Nanobody variants against uroporphyrin-III C-methyltransferase

The starting design was a nanobody that sat with all three CDRs against a loop-rich surface of its target, uroporphyrin-III C-methyltransferase. Every structure and outcome here reflects a computed view of the interface, and none was measured in the lab.

Target sequence: MTVRCVKVHDLLHGDAGAGGASVLVDRLWPRGVKKEDLPHDEWLKDVAPSPELRTWFDHDAEKFGEFAKRYRQELDEGNDDVEKLERLAENGDVTLLYAAKDREINHAVVLADWLEKK

Starting nanobody: EVQLVESGGGLVQPGGSLTLSCAASGFTVEDDDVAWYRQAPGKKRELVAGIDPFDGTDYMDSVKGRFTISRDNAKNSVYLQMNSLRAEDTAVYYCATNDEGYPWFATVWGQGTLVTVSS

This is the structural model for those sequences.
């Protein structure tokens, strides 16, 4: 399987394409994007970091290393959405859709790496 | 500019009801997540209820069955119906949403409306 990260706005502008199963992995819907304008196969809110981890991280780049460590621990504990995402990845290619501004410092990059190492 | 204005707070006896309103401007409540938070004196702000563009709702455990979040797209407003109020529900209640690029948590807040539950 191949796991890719695609920023929602790049997809909407035609600057990127989604392959395989497309999954929105954000806790919140992308601001200003109409429901019908974002094609996606699933929206798995509970794969996103916990409220406590999100609040602690607060997009502080210096915390990203520890954030990634703690987020992998949350993913290892699992939940219904994480299990569904694992099954999608077992059955084919997956595109992780995310809305965060920073393409390198976000949870989708950590999640993709976590999925590929399983 | 995204703005949120809460109203409907007040003094109510235990067991009573209140309806909080959140009037939104600068964005469409139909297309975005909106949530209610509360903060009691000396405590951290906590998520009470949220509603997403697909009408999916979430509630904190202590308010399930008592509070209902809803939205009116025509008025661009979100409501929190609060029933069976208890002393521990006393707090400033805030309506909140996220900005572009912040898909995890609220970044835009109203000024709040005070709810006091007291005999």

Numbering runs sequentially along each chain, without an antibody scheme. The site centred on the target loop from D26 to K34. In CDR1, D32 formed a salt bridge with target R31. In CDR2, P53 and F54 lay against target W29 and K35, while D52 and D58 paired with target K45 and R27. In CDR3, P103 made backbone hydrogen bonds with target R27 and L28, and W104 reached target R54 and H107. Each mutant was built on and compared with the parent sequence, meaning the best design up to that point.

1. D32L/E100D was expected to be a far weaker binder. In the parent sequence both acids rested against target R31, and D32 also supplied the salt bridge and a hydrogen bond to the backbone of target G32. The mutant could not be placed reliably. Losing the charge pair is a plausible cause, but the effects of the two swaps could not be separated.

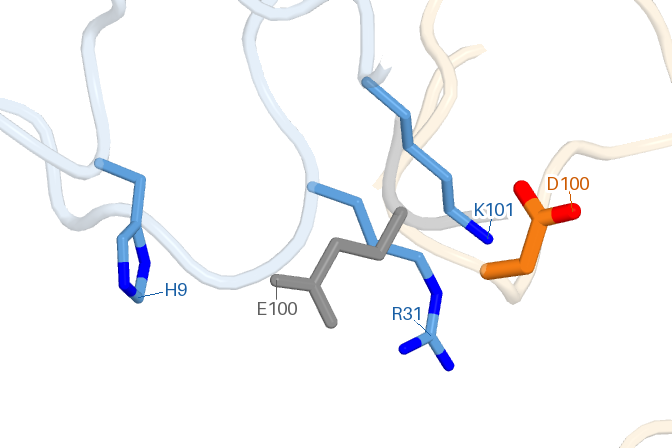
E100D is shown with target H9, R31 and K101, with the old side chain in gray, the new one in orange and target residues in blue. In every panel, a dashed line is a polar contact in that particular model; a bond that most other predictions lack is treated as absent in the text.

2. P103I, in CDR3, was predicted to diminish binding. The proline had nestled against target D26, A99 and A100 while its backbone paired with the target loop. Isoleucine gave no trustworthy docking arrangement, perhaps because the proline ring had held CDR3 in a suitable shape.

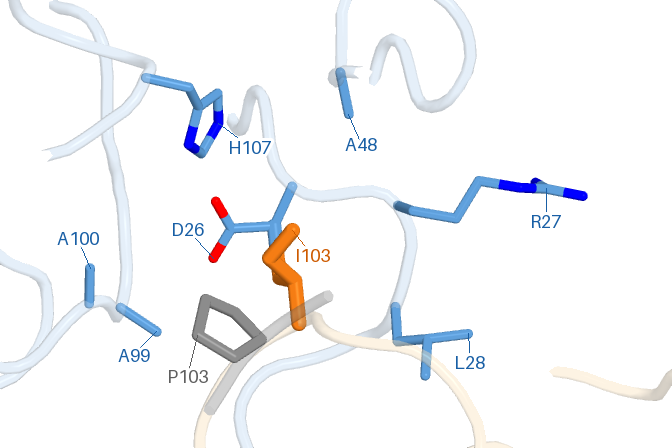
P103I is shown among target D26, R27, L28, A48, A99, A100 and H107.

3. A106Y, also in CDR3, was predicted to boost binding. Alanine had made no consistent contact, whereas tyrosine reached target L28, probably covering more of that hydrophobic side chain. Binder P53 also gained contact with target W43. This mutant became the parent sequence.

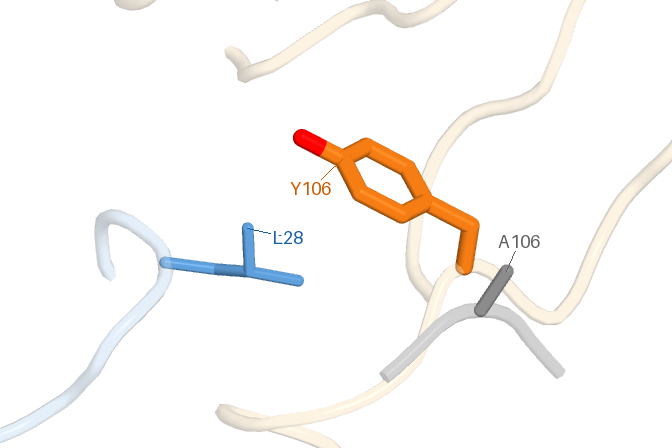
A106Y is shown beside target L28.

4. T97D/F105L was disfavored by the calculation. Binder T97 had hydrogen-bonded to target R31, and aspartate made a salt bridge and a backbone hydrogen bond there. Leucine, however, lost the contacts of F105 with target R54 and T55. The nanobody shifted, and its D32 lost the salt bridge to R31, so the new charge pair may merely have replaced an existing one. Either swap could have been responsible.

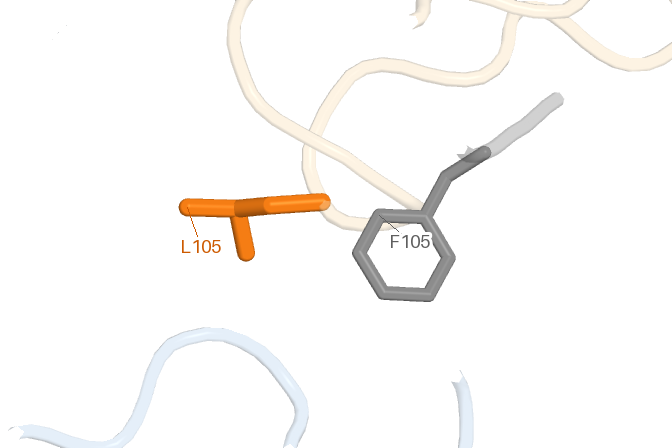
F105L is shown with the old binder laid onto the new pose and no target residue near enough to draw.

5. G101D was predicted to be tolerated, with no real change. The CDR3 glycine had only grazed target A99, A100 and K101, and aspartate brushed K101 without forming a salt bridge. Binder Y102 picked up contact with target H59, but the swap was not kept.

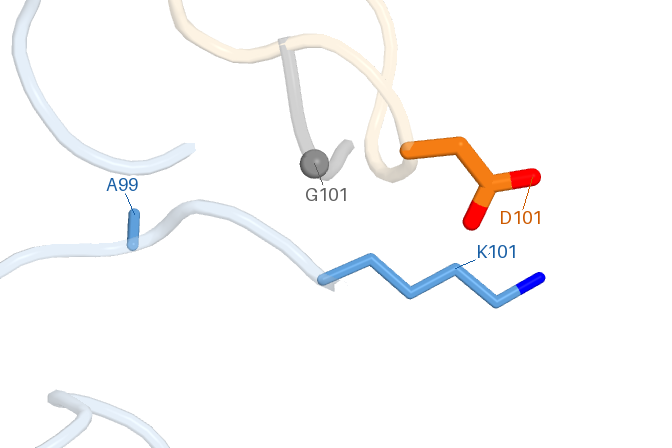
G101D is shown near target A99 and K101.

6. F54L, in CDR2, left predicted binding about the same. Leucine lay against target W29, K35 and W43 just as phenylalanine had, suggesting that this patch did not require an aromatic partner. The parent sequence retained F54.

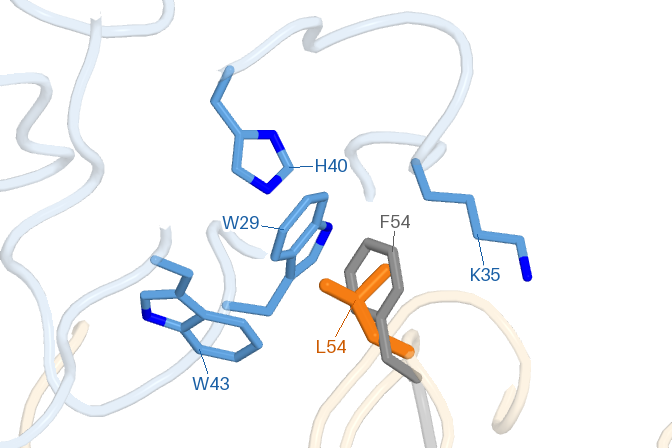
F54L is shown with target W29, K35, H40 and W43.

7. D58E/N98P was expected to be a stronger binder. The longer CDR2 acid preserved the salt bridge with target R27. In CDR3, proline stayed against target L28 but gave up the backbone hydrogen bond that asparagine had made to target R31. The contacts alone did not explain the gain, though proline may have stiffened the loop, or glutamate may have reached its partner more easily. Both swaps were carried forward.

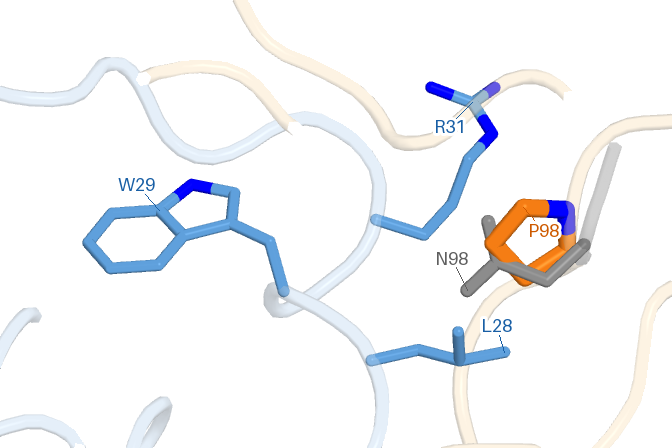
N98P is shown alongside target L28, W29 and R31.

8. E100Q was predicted to be damaging. Glutamate had hydrogen-bonded to target H9 and leaned on target R31, and glutamine kept only the latter contact. Binder P103 also drew away from target A100. Since the two side chains are nearly the same size, the acid's charge or its bond to H9 probably mattered.

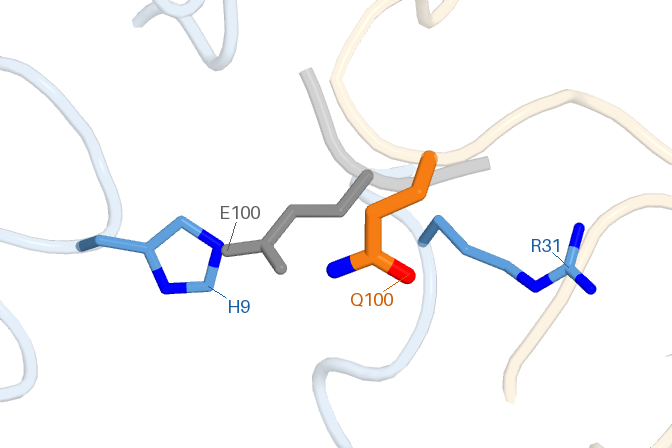
E100Q is shown with target H9 and R31.

9. P103A was expected to be a weaker binder. Alanine retained the contact with target D26 and the backbone bond to target L28, but no longer reached target A99 or A100. With both a larger and a smaller replacement disfavored, proline's restraint on the backbone seemed a likelier explanation than size.

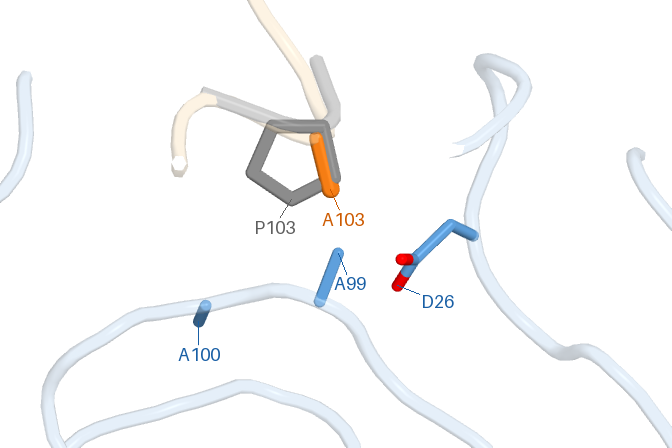
P103A is shown near target D26, A99 and A100.

10. F54L/P98H was predicted to diminish binding. Leucine again kept the target partners of F54. Histidine held on to target L28 and added contact with target R31, along with hydrogen bonds to R31 and the target W29 backbone. Elsewhere, binder P53 slipped off target K35, and binder P103 off target A100. The new bonds apparently did not repay what was lost, which may have included the rigidity of P98.

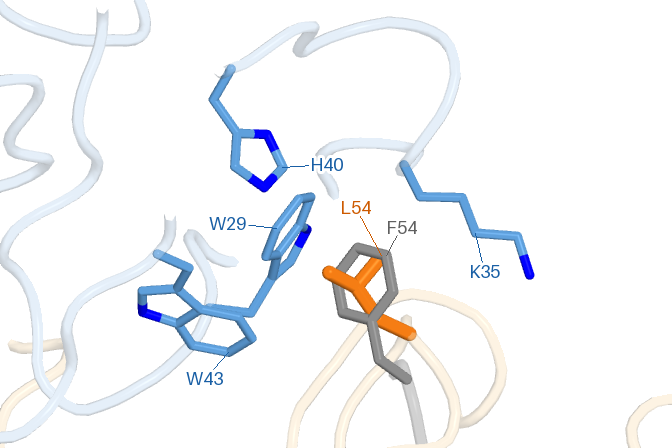
The F54L swap of this pair is shown with target W29, K35, H40 and W43.

11. Y106L was strongly disfavored by the calculation. Leucine lost the tyrosine's contact with target L28, and its backbone bonded to target R31 as the nanobody moved. Binder E58 lost its salt bridge to target R27, and binder P103 came away from target D26 and L28. The tyrosine therefore seemed to help maintain the whole docking arrangement.

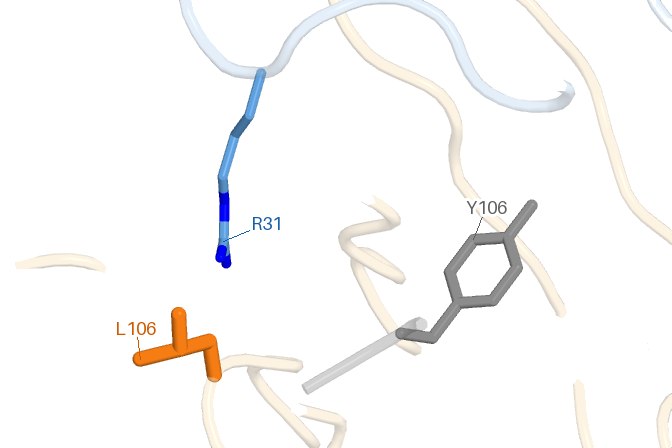
Y106L is shown with target R31, the old binder laid onto the new pose.

12. F54L, now alone on the parent sequence carrying E58 and P98, was predicted to be neutral. Leucine still met target W29, K35 and W43, although binder P53 lost its hold on K35. The swap was not kept, but it pointed to P98H as the harmful change in mutant 10.

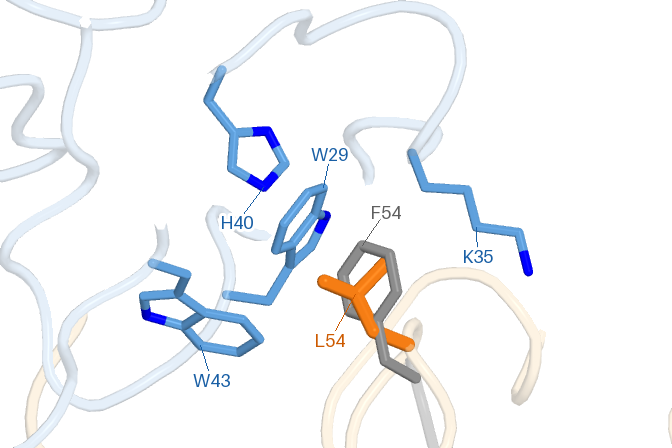
F54L is shown amid target W29, K35, H40 and W43.

13. W104V was predicted to be damaging. The CDR3 tryptophan had lain among target P49, R54, F57, F67 and H107, hydrogen-bonding to the histidine. Valine touched only target L28, and binder P103 lost its backbone bond to that residue. A short branched side chain presumably could replace neither the indole's broad surface nor its hydrogen bond.

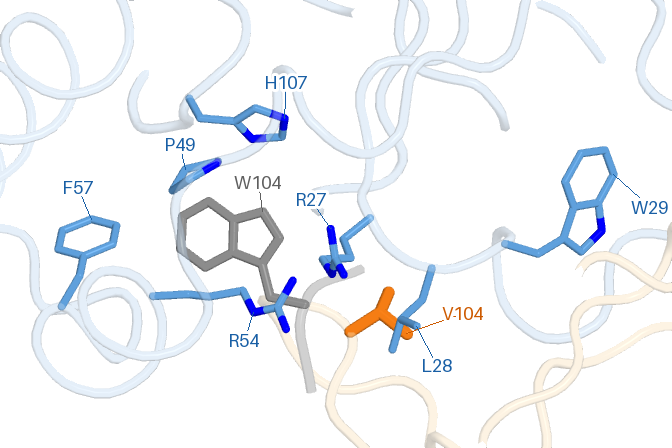
W104V is shown with target R27, L28, W29, P49, R54, F57 and H107.

14. F54Y/Y106V was expected to be a weaker binder. Tyrosine at 54 kept the existing contacts and added a hydrogen bond to target H40, while valine at 106 scarcely reached target L28. Poorer coverage of L28 would fit the other results at 106, but F54Y was not tested alone.

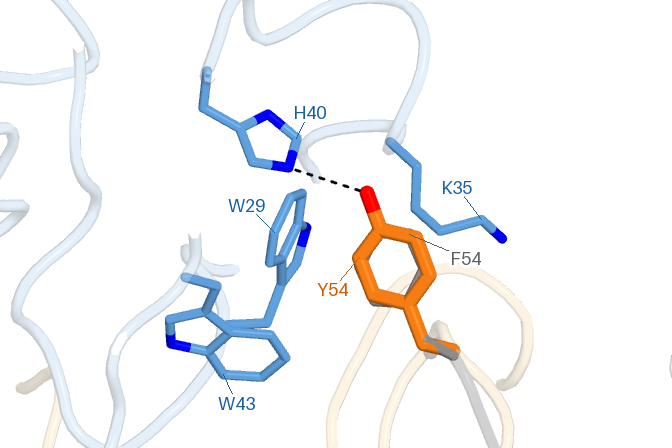
F54Y is shown beside target W29, K35, H40 and W43.

15. Y102S was favored by the calculation. The CDR3 tyrosine had rested on target H59, whereas serine only skimmed target L28, and binder P103 lost touch with target A99 and A100. These losses did not explain the improvement, but they suggested that those contacts were dispensable. This mutant became the parent sequence.

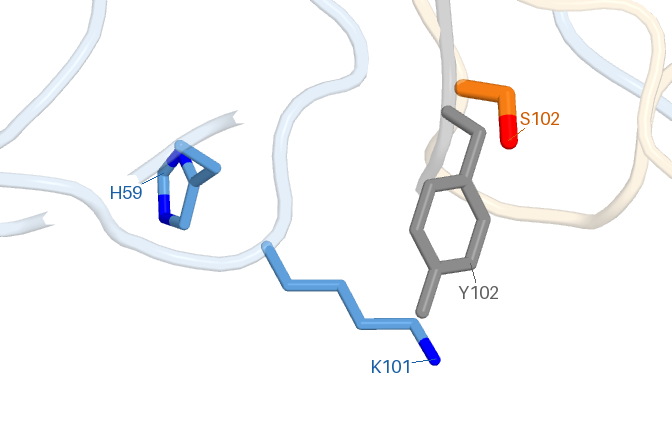
Y102S is shown with target H59 and K101.

16. P98F was predicted to diminish binding sharply. Phenylalanine stayed on target L28 and gained packing and a backbone hydrogen bond with target R31. However, binder D32 lost its bond to target G32, and binder P103 parted from target D26 and R27. As with histidine, a bulky ring in place of proline probably disturbed the neighbouring loops.

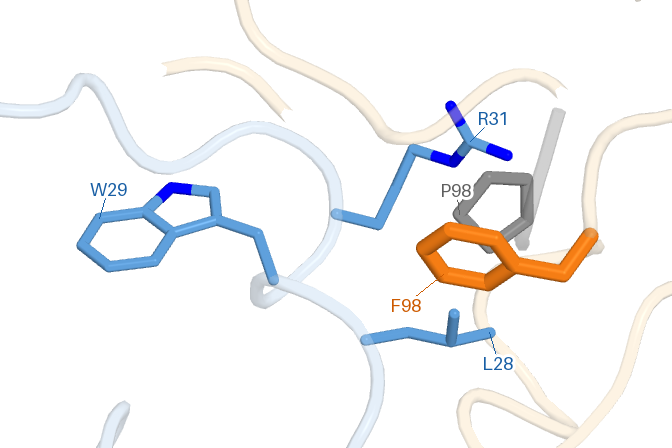
P98F is shown alongside target L28, W29 and R31.

The best design overall was mutant 15, which carried D58E/N98P/Y102S/A106Y. It was expected to be a far stronger binder than the start, and its interface was modelled with confidence.

Final nanobody: EVQLVESGGGLVQPGGSLTLSCAASGFTVEDDDVAWYRQAPGKKRELVAGIDPFDGTEYMDSVKGRFTISRDNAKNSVYLQMNSLRAEDTAVYYCATPDEGSPWFYTVWGQGTLVTVSS

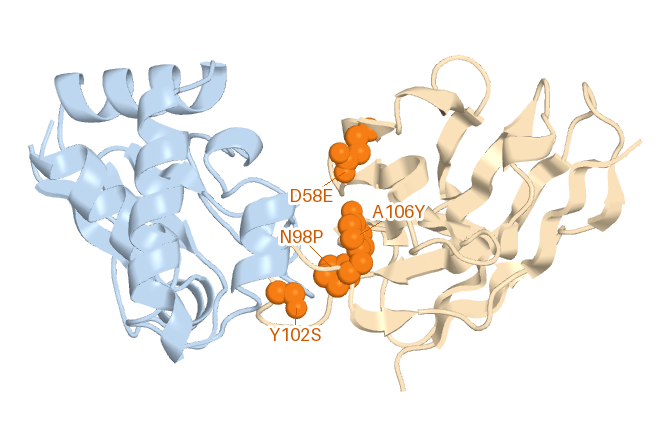
The whole final complex is shown with the target in pale blue, the binder in pale orange and side chains that differ from the start as orange spheres.

Taken together, the predictions favored a binder that met this target's basic residues with acids: D32 against target R31, D52 against K45, E58 against R27, and E100 by H9 and R31. They also favored large aromatics in CDR3, with W104 against target P49, R54 and H107, and Y106 over target L28. Binder F105 lay on target R54 and T55, although its contribution, like those of D32, D52 and E58, was never isolated. Proline was the preferred residue at binder positions 98 and 103, and serine was preferred to tyrosine at 102. At binder position 54, either phenylalanine or leucine suited the patch around target W29 and W43.

The changes to avoid in the binder, according to the predictions, were bulky rings at 98, removal of the charge at 100, replacement of P103, and aliphatic side chains at 104 or 106. Extra hydrogen bonds to target R31 brought no predicted benefit in mutants that also disturbed the surrounding interface.